The target is a phosphorelay intermediate protein from Dikarya, or possibly one domain of it: MTTLESLPEDVIDIEVFGQLLEMDEEDEREFSQSLVWNYFEQAESTFASMDTALAEKNLQELSTLGHFLKGSSAAVGVIKVRDSCEAMQHYGKQFDADADSPIDEETALSKLTQRLSSVKEEYREAEKVLRTFFGA

The starting binder is a nanobody (VHH) of 113 residues: DVQLQASGGGSVQAGGSLRLSCVASQNIIDFMAMGWYRQVPGSQRERVALILFFFTNYAGSVEGRFTISRDNAKNSIYLQMNNLKPEDSAVYYCRAYSGRSYWGQGTQVTVSS

Folding the sequences together gives this model.
Amino acid sequence: MTTLESLPEDVIDIEVFGQLLEMDEEDEREFSQSLVWNYFEQAESTFASMDTALAEKNLQELSTLGHFLKGSSAAVGVIKVRDSCEAMQHYGKQFDADADSPIDEETALSKLTQRLSSVKEEYREAEKVLRTFFGA
Amino acid sequence: DVQLQASGGGSVQAGGSLRLSCVASQNIIDFMAMGWYRQVPGSQRERVALILFFFTNYAGSVEGRFTISRDNAKNSIYLQMNNLKPEDSAVYYCRAYSGRSYWGQGTQVTVSS
């Protein structure tokens, strides 16, 4: 039996995710599980759209997609994906938030390429944790 | 102190449509989730539809027939109910969640065969 406290706190925001679980009916996780599965579908669709936007060098679309997935990840409590998408949102605006500085288009595309690869790995980590939590 | 006012219920023949409305006393962007539940006398309340940010969730028995929507400017959510069946007859309740649950007064939906 997987408990809320057994979730890795650097991957899942326990406070946020716990609020989703409180919306479940007594002794059932049907609602929270369906929301998380919807998140999986949205995330995977968004990554595919990001791949397309990156191939087209469409920084504006990458920023929009980053903002969208950041919000979805925050709502479920998927910390690393939320943070990576926030960075990608700024790279798409040609800004490096960590360095607190603007960056040119070539640098933005390079950072987006690297970050898109790493966020997919972060997503797979979170996906595995959450599937294990729901026993699926 | 949060107040939810549900309306739009009524009587309709099977196959018909109804649209429920729920108006909140505060900005609905402040709620984590809002949704519709229904209850037949003698049974537990069951979730019909829920909206949370970009996510929607429907009970299997209503999927494809009911649509939940949100209008932030009117502080309202709606439930469009199409192709209604007698088993959809129930009192429908609006719910909002923000650290705790808030429930509206029910609105009766009656579907005749």

The site on the target is mostly helical. It comprises V16, Q19, L20, E22, M23 and D24, the loop residues E25 and E26, a stretch bearing F31, S34, L35, N38, Y39 and Q42, and another bearing H67, F68, G71, S72, A75 and V76. Numbering is sequential along each chain and follows no antibody scheme. All structures and binding effects described here are computed, not measured. Each mutant is compared with the reference, the best design so far, which at first is the starting binder.

In terms of binding the target, L50R + Y97F presumably makes the binder inferior to the reference. The first mutation puts a long, charged side chain in place of an aliphatic one in CDR2, and the second removes a hydroxyl from CDR3. Neither design can be placed reliably on the target, so contacts cannot explain the loss. Both mutations are dropped.

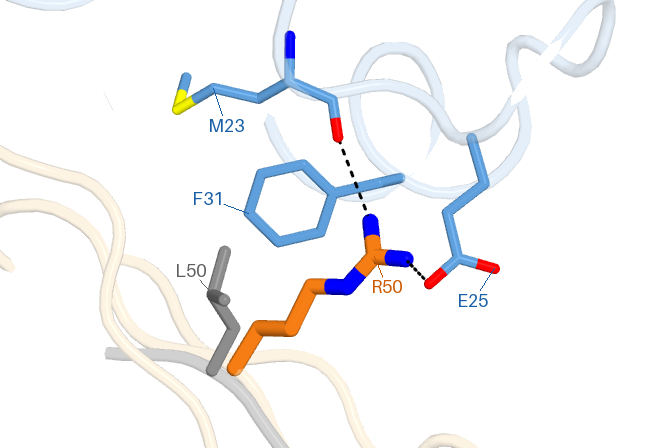
Binder mutation L50R is shown with target M23, E25 and F31, with the old side chain gray, the new one orange and target residues blue. The close-ups each come from a single predicted structure, whose polar contacts are dashed; the text counts only contacts that most of the models share.

Binding to the target under N57R is predicted to be roughly preserved. This CDR2 position exchanges a small amide for a large cation, but the binder's placement remains too uncertain to interpret. The starting binder stays the reference.

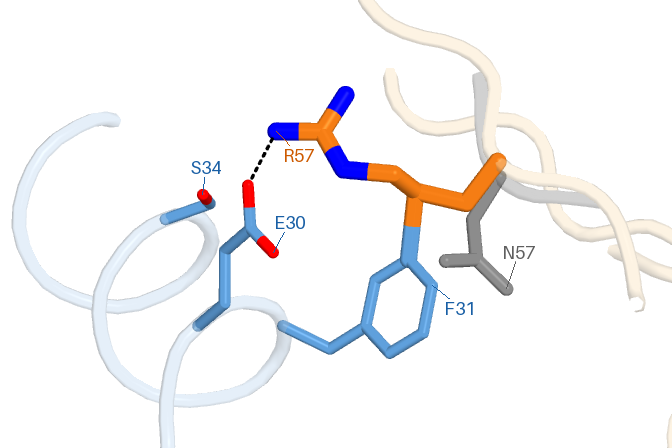
N57R is shown with target E30, F31 and S34, the old binder laid onto the new pose.

If the binder is given A33G + F53K, it is expected to bind the target worse. CDR1 loses a methyl group while CDR2 trades an aromatic ring for a charged chain. There is no dependable model of either complex, and the loss cannot be assigned to one mutation. The pair is discarded.

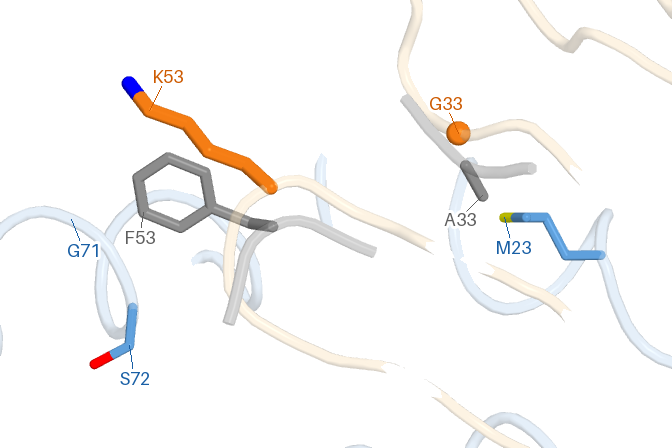
F53K and A33G are shown with target M23, G71 and S72.

Next, F55M is examined, and predicted binding is enhanced by it. The binder now takes a well-defined position, with its M55, in CDR2, resting against target Y39, S72 and V76. Methionine is nonpolar like phenylalanine but slimmer and more flexible, so it may fit between these helices where a rigid ring does not. This mutant becomes the reference.

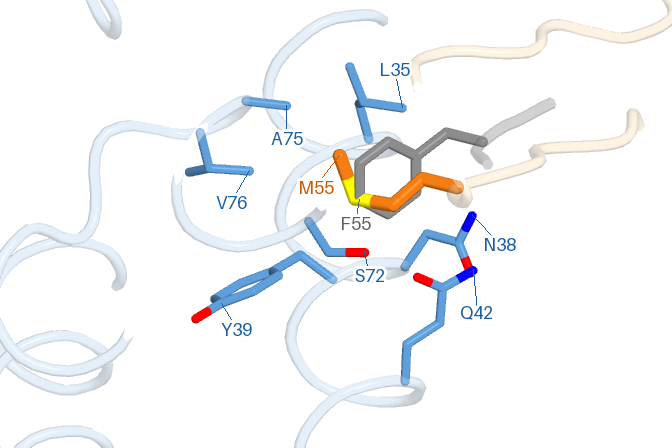
F55M is shown with target L35, N38, Y39, Q42, S72, A75 and V76.

Y97L presumably makes the binder inferior to the reference. In the reference, Y97 of CDR3 lies against target M23, and with leucine there the complex is no longer modelled with confidence. Aromatic rings often pair well with methionine, and a shorter, branched side chain may be a poor substitute. Y97 is retained.

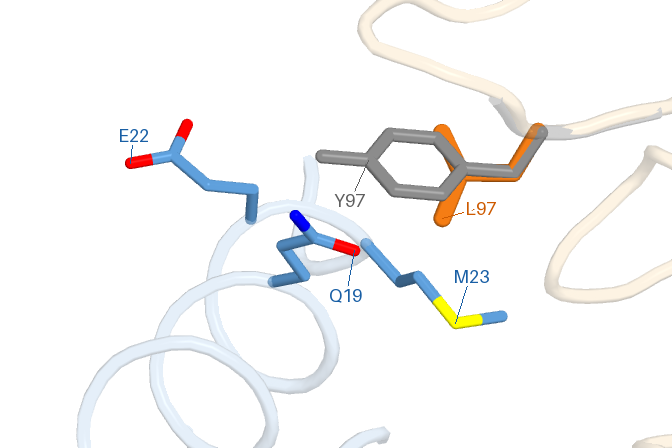
Y97L is shown with target Q19, E22 and M23, the mutant laid onto the earlier design's pose.

Under F53Y + N57A, computed binding is greatly improved. The ring at binder position 53, which touched target G71, now also meets S72. Position 57 gives up a hydrogen bond to target S34 and instead nestles against F31, S34 and L35. Elsewhere, binder L52 reaches target L20, and the backbone of binder F54 forms a hydrogen bond to target Q42. A small alanine may let CDR2 settle closer to the helices, although this mutant alone cannot separate the two mutations. Both pass into the reference.

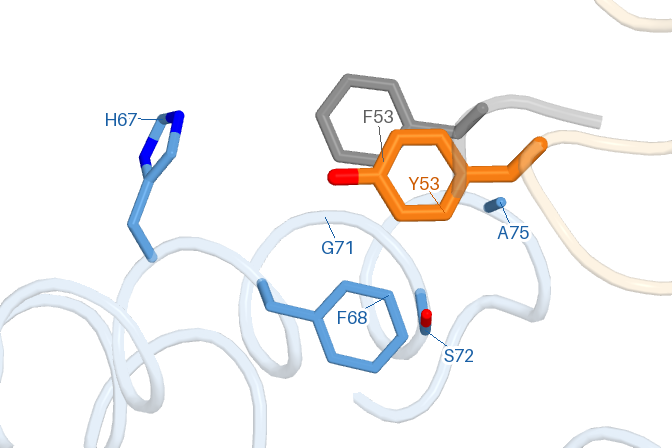
F53Y is shown with target H67, F68, G71, S72 and A75.

Given M55Q, the binder is predicted to bind far worse. Its methionine contacts target N38, Y39, S72 and V76. Glutamine keeps N38 and Y39, adds L35 and forms a hydrogen bond to Q42, but loses S72 and V76. The side chains are similar in length, which points to polarity: the new bond probably does not repay the cost of stripping water from an amide. M55 stays.

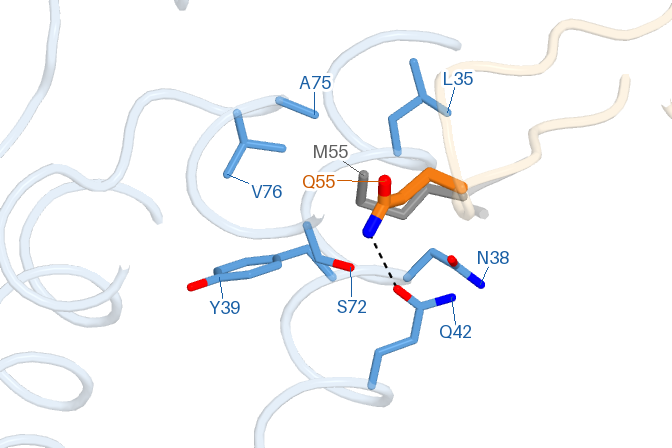
M55Q is shown with target L35, N38, Y39, Q42, S72, A75 and V76.

With M55N at the same position, predicted binding is sharply diminished. Asparagine also forms a hydrogen bond to target Q42, but of the methionine's packing partners it keeps only Y39. Being both polar and short, it seems unable to bridge the helices. The reference is unchanged.

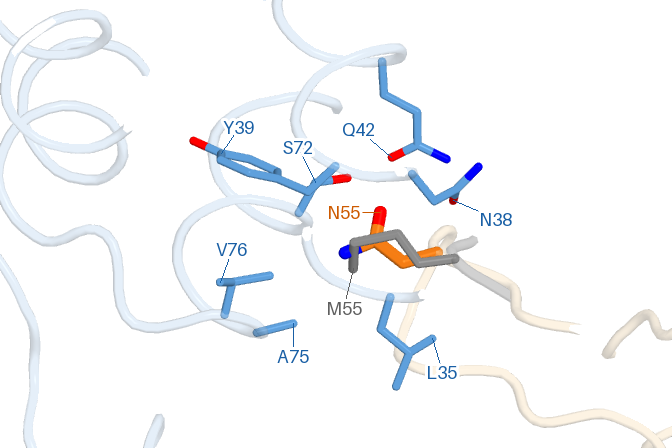
M55N is shown with target L35, N38, Y39, Q42, S72, A75 and V76.

In terms of binding, M32F presumably makes the binder superior to the reference. In CDR1, methionine touched target Q19, L20 and M23, whereas phenylalanine touches only Q19 and L20. Binder M55 also loses contact with target V76. These changes do not explain the gain, though a rigid ring may cover the surface at a lower cost in flexibility. F32 is carried forward.

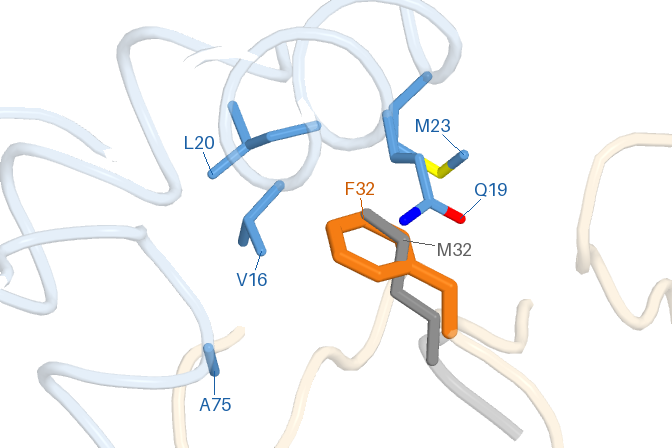
M32F is shown with target V16, Q19, L20, M23 and A75.

Binding under L52V is predicted to improve. The shorter CDR2 side chain keeps target L20 and L35 and lets go of A75. Its neighbours adjust: binder Y53 gains target F68, and binder M55 regains target V76 while losing S72. Valine may preserve the useful nonpolar contact while leaving the loop more room to seat itself. This mutant is the new reference.

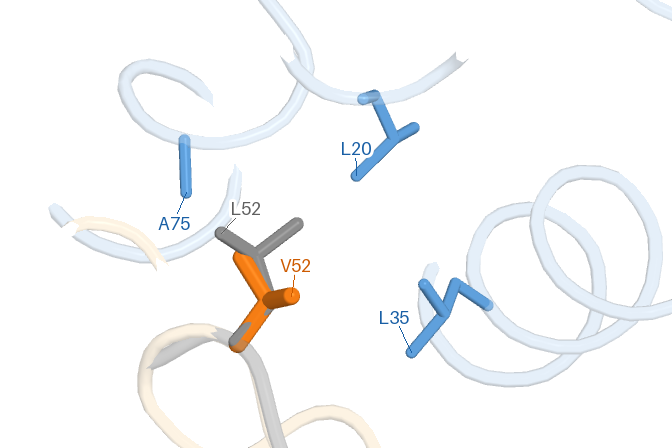
L52V is shown with target L20, L35 and A75.

If the binder is given Y53F, it is expected to bind much as before. Either ring lies against target F68, G71 and S72, so the hydroxyl appears to add little here. This reversal suggests that N57A supplied much of the earlier joint gain, with the caution that other residues have since changed. The reference keeps Y53.

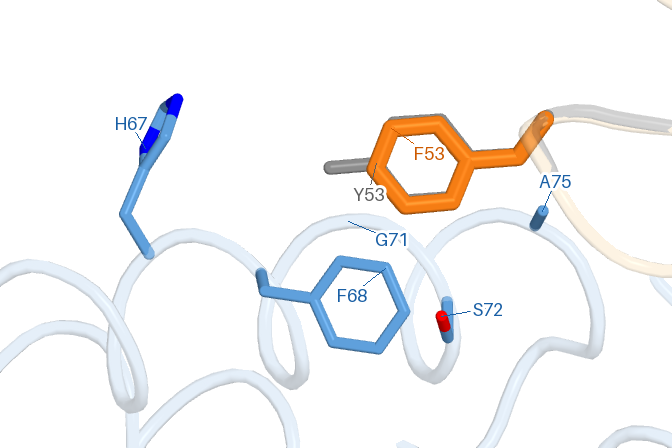
Y53F is shown with target H67, F68, G71, S72 and A75.

The next mutation is A59V, and modelled binding is essentially unaffected by it. Both alanine and valine merely graze target F31, so this CDR2 position seems to lie at the rim, where a little extra bulk matters little. A59 remains.

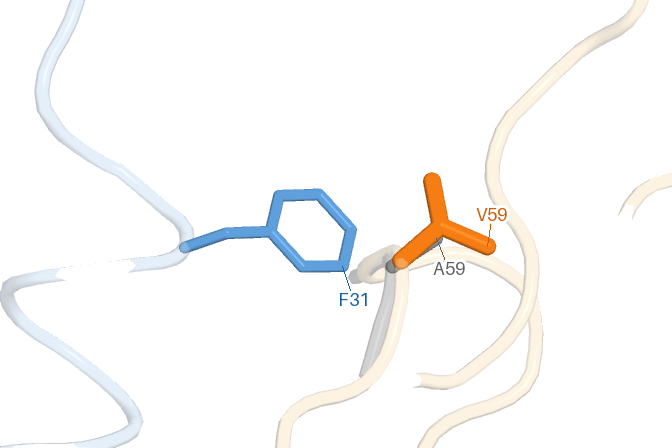
A59V is shown with target F31.

M55N, now made in the binder carrying F32 and V52, presumably leaves it inferior to the reference. Methionine lies against target N38, Y39 and V76, while asparagine reaches only Y39. The preference for methionine thus holds in a second background, and M55 is kept.

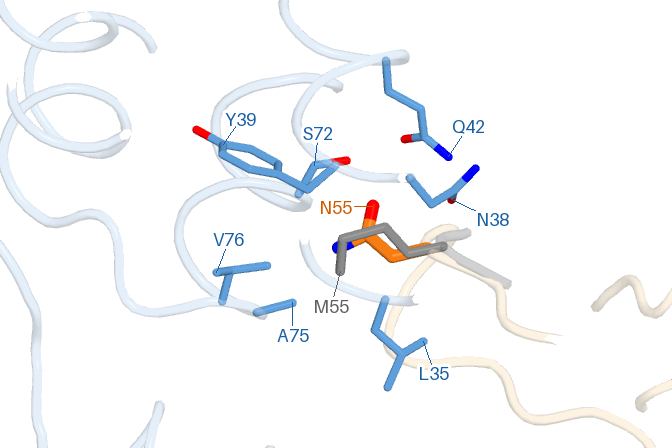
M55N is shown with target L35, N38, Y39, Q42, S72, A75 and V76.

Binding under A33G + F54A is computed to be improved. Binder A33 rested on target M23, which glycine only brushes. At binder position 54, alanine keeps both the backbone hydrogen bond to target Q42 and the contact with F68, so the ring appears dispensable. Binder R47, in the framework, exchanges a hydrogen bond to the backbone of target M23 for a salt bridge with D24. Binder V52 gains target M23, and binder M55 recovers target S72. Removing bulk may allow a better overall fit, but neither mutation can be credited alone. Both enter the reference.

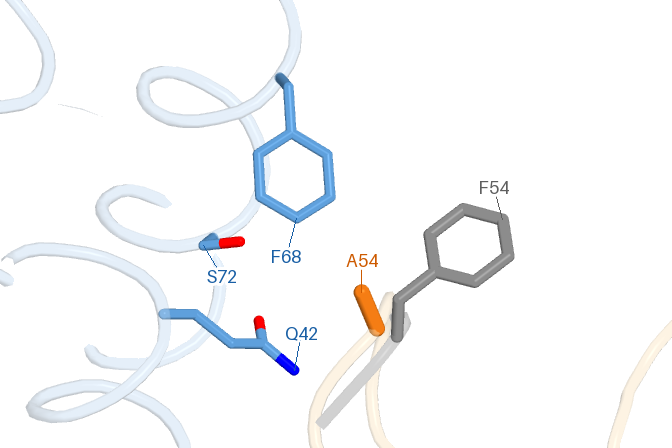
F54A is shown with target Q42, F68 and S72.

With L50V + Y53S, the binder is predicted to bind worse. Valine at CDR2 position 50 keeps target M23 and F31 and adds L35. Binder Y53 lay along target F68, G71 and S72 with a hydrogen bond to the F68 backbone, whereas serine only skims G71, S72 and A75. Binder V52 also loses target L35, and binder M55 loses target S72. A glycine leaves an open patch on a helix that a ring can cover, so losing the ring over G71 is a plausible cause, though L50V may contribute. Neither is kept.

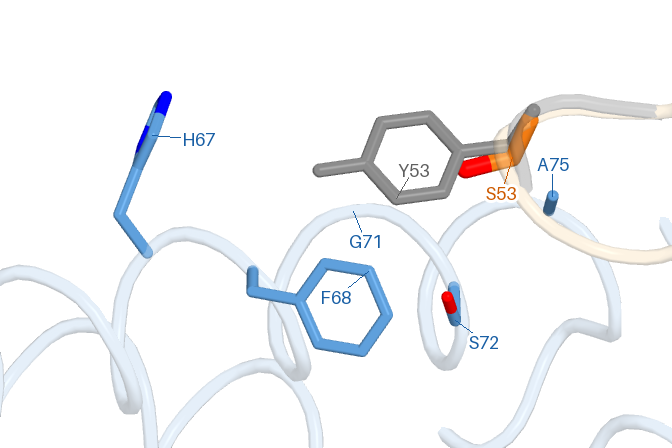
Y53S is shown with target H67, F68, G71, S72 and A75.

Here Y97D is examined, and predicted binding is diminished by it. Tyrosine lies on target M23 and forms a hydrogen bond to E22, while aspartate scarcely reaches M23. Binder R95 loses its salt bridge with target E25 and its hydrogen bond to the M23 backbone, which now bonds to binder R47. Binder M55 also leaves target S72. A negative charge near target E22 and E25 is probably unfavorable, but since uncharged leucine also fared worse, the missing ring may matter too. The mutation is dropped.

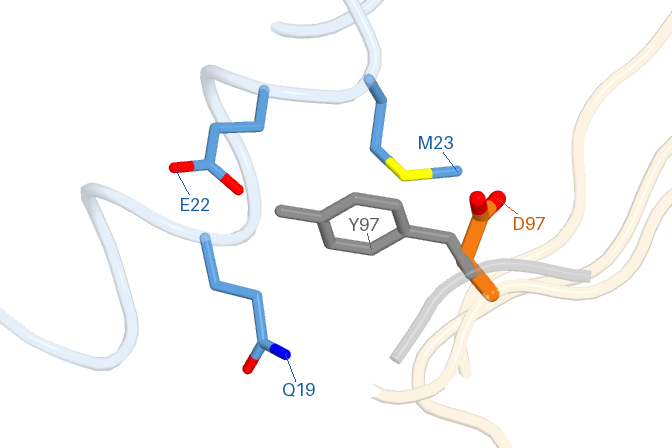
Y97D is shown with target Q19, E22 and M23.

The best design overall carries M32F + A33G + L52V + F53Y + F54A + F55M + N57A and is predicted to bind far better than the starting binder, with a confidently modelled interface. Its sequence is: DVQLQASGGGSVQAGGSLRLSCVASQNIIDFFGMGWYRQVPGSQRERVALIVYAMTAYAGSVEGRFTISRDNAKNSIYLQMNNLKPEDSAVYYCRAYSGRSYWGQGTQVTVSS

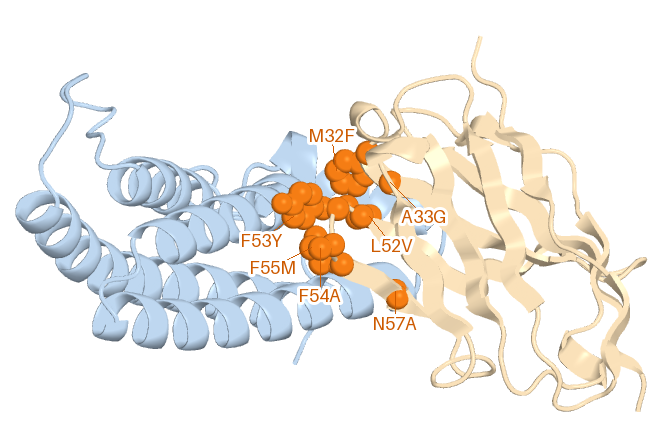
The whole final complex is shown with the target pale blue, the binder pale orange and the side chains that differ from the start as orange spheres.

Against this target, the predictions favor a binder that lays a compact, largely nonpolar CDR2 across the helices. Binder position 55 does best with flexible, nonpolar methionine, which in the final model meets target L35, N38, Y39 and S72. Position 53 suits an aromatic ring, tyrosine or phenylalanine, over target F68, G71 and S72. Aliphatic L50 and V52 of the binder together cover target M23, F31 and L35. Small residues at binder positions 33, 54 and 57 accompany predicted gains, although each arrived as one of a pair of mutations. The backbones of binder A54 and T56 supply hydrogen bonds to target Q42 and N38, respectively.

Around this core, the models favor aromatic rings at binder positions 32 and 97, both against target M23, with F32 also covering target Q19 and L20 and Y97 bonding to target E22. Binder R47 and R95, neither of which was varied, complement the target's acidic D24, E25 and E26. The predictions argue against an amide or phenylalanine at binder position 55, against leucine or aspartate at 97 and, less certainly, against giving up the ring at 53.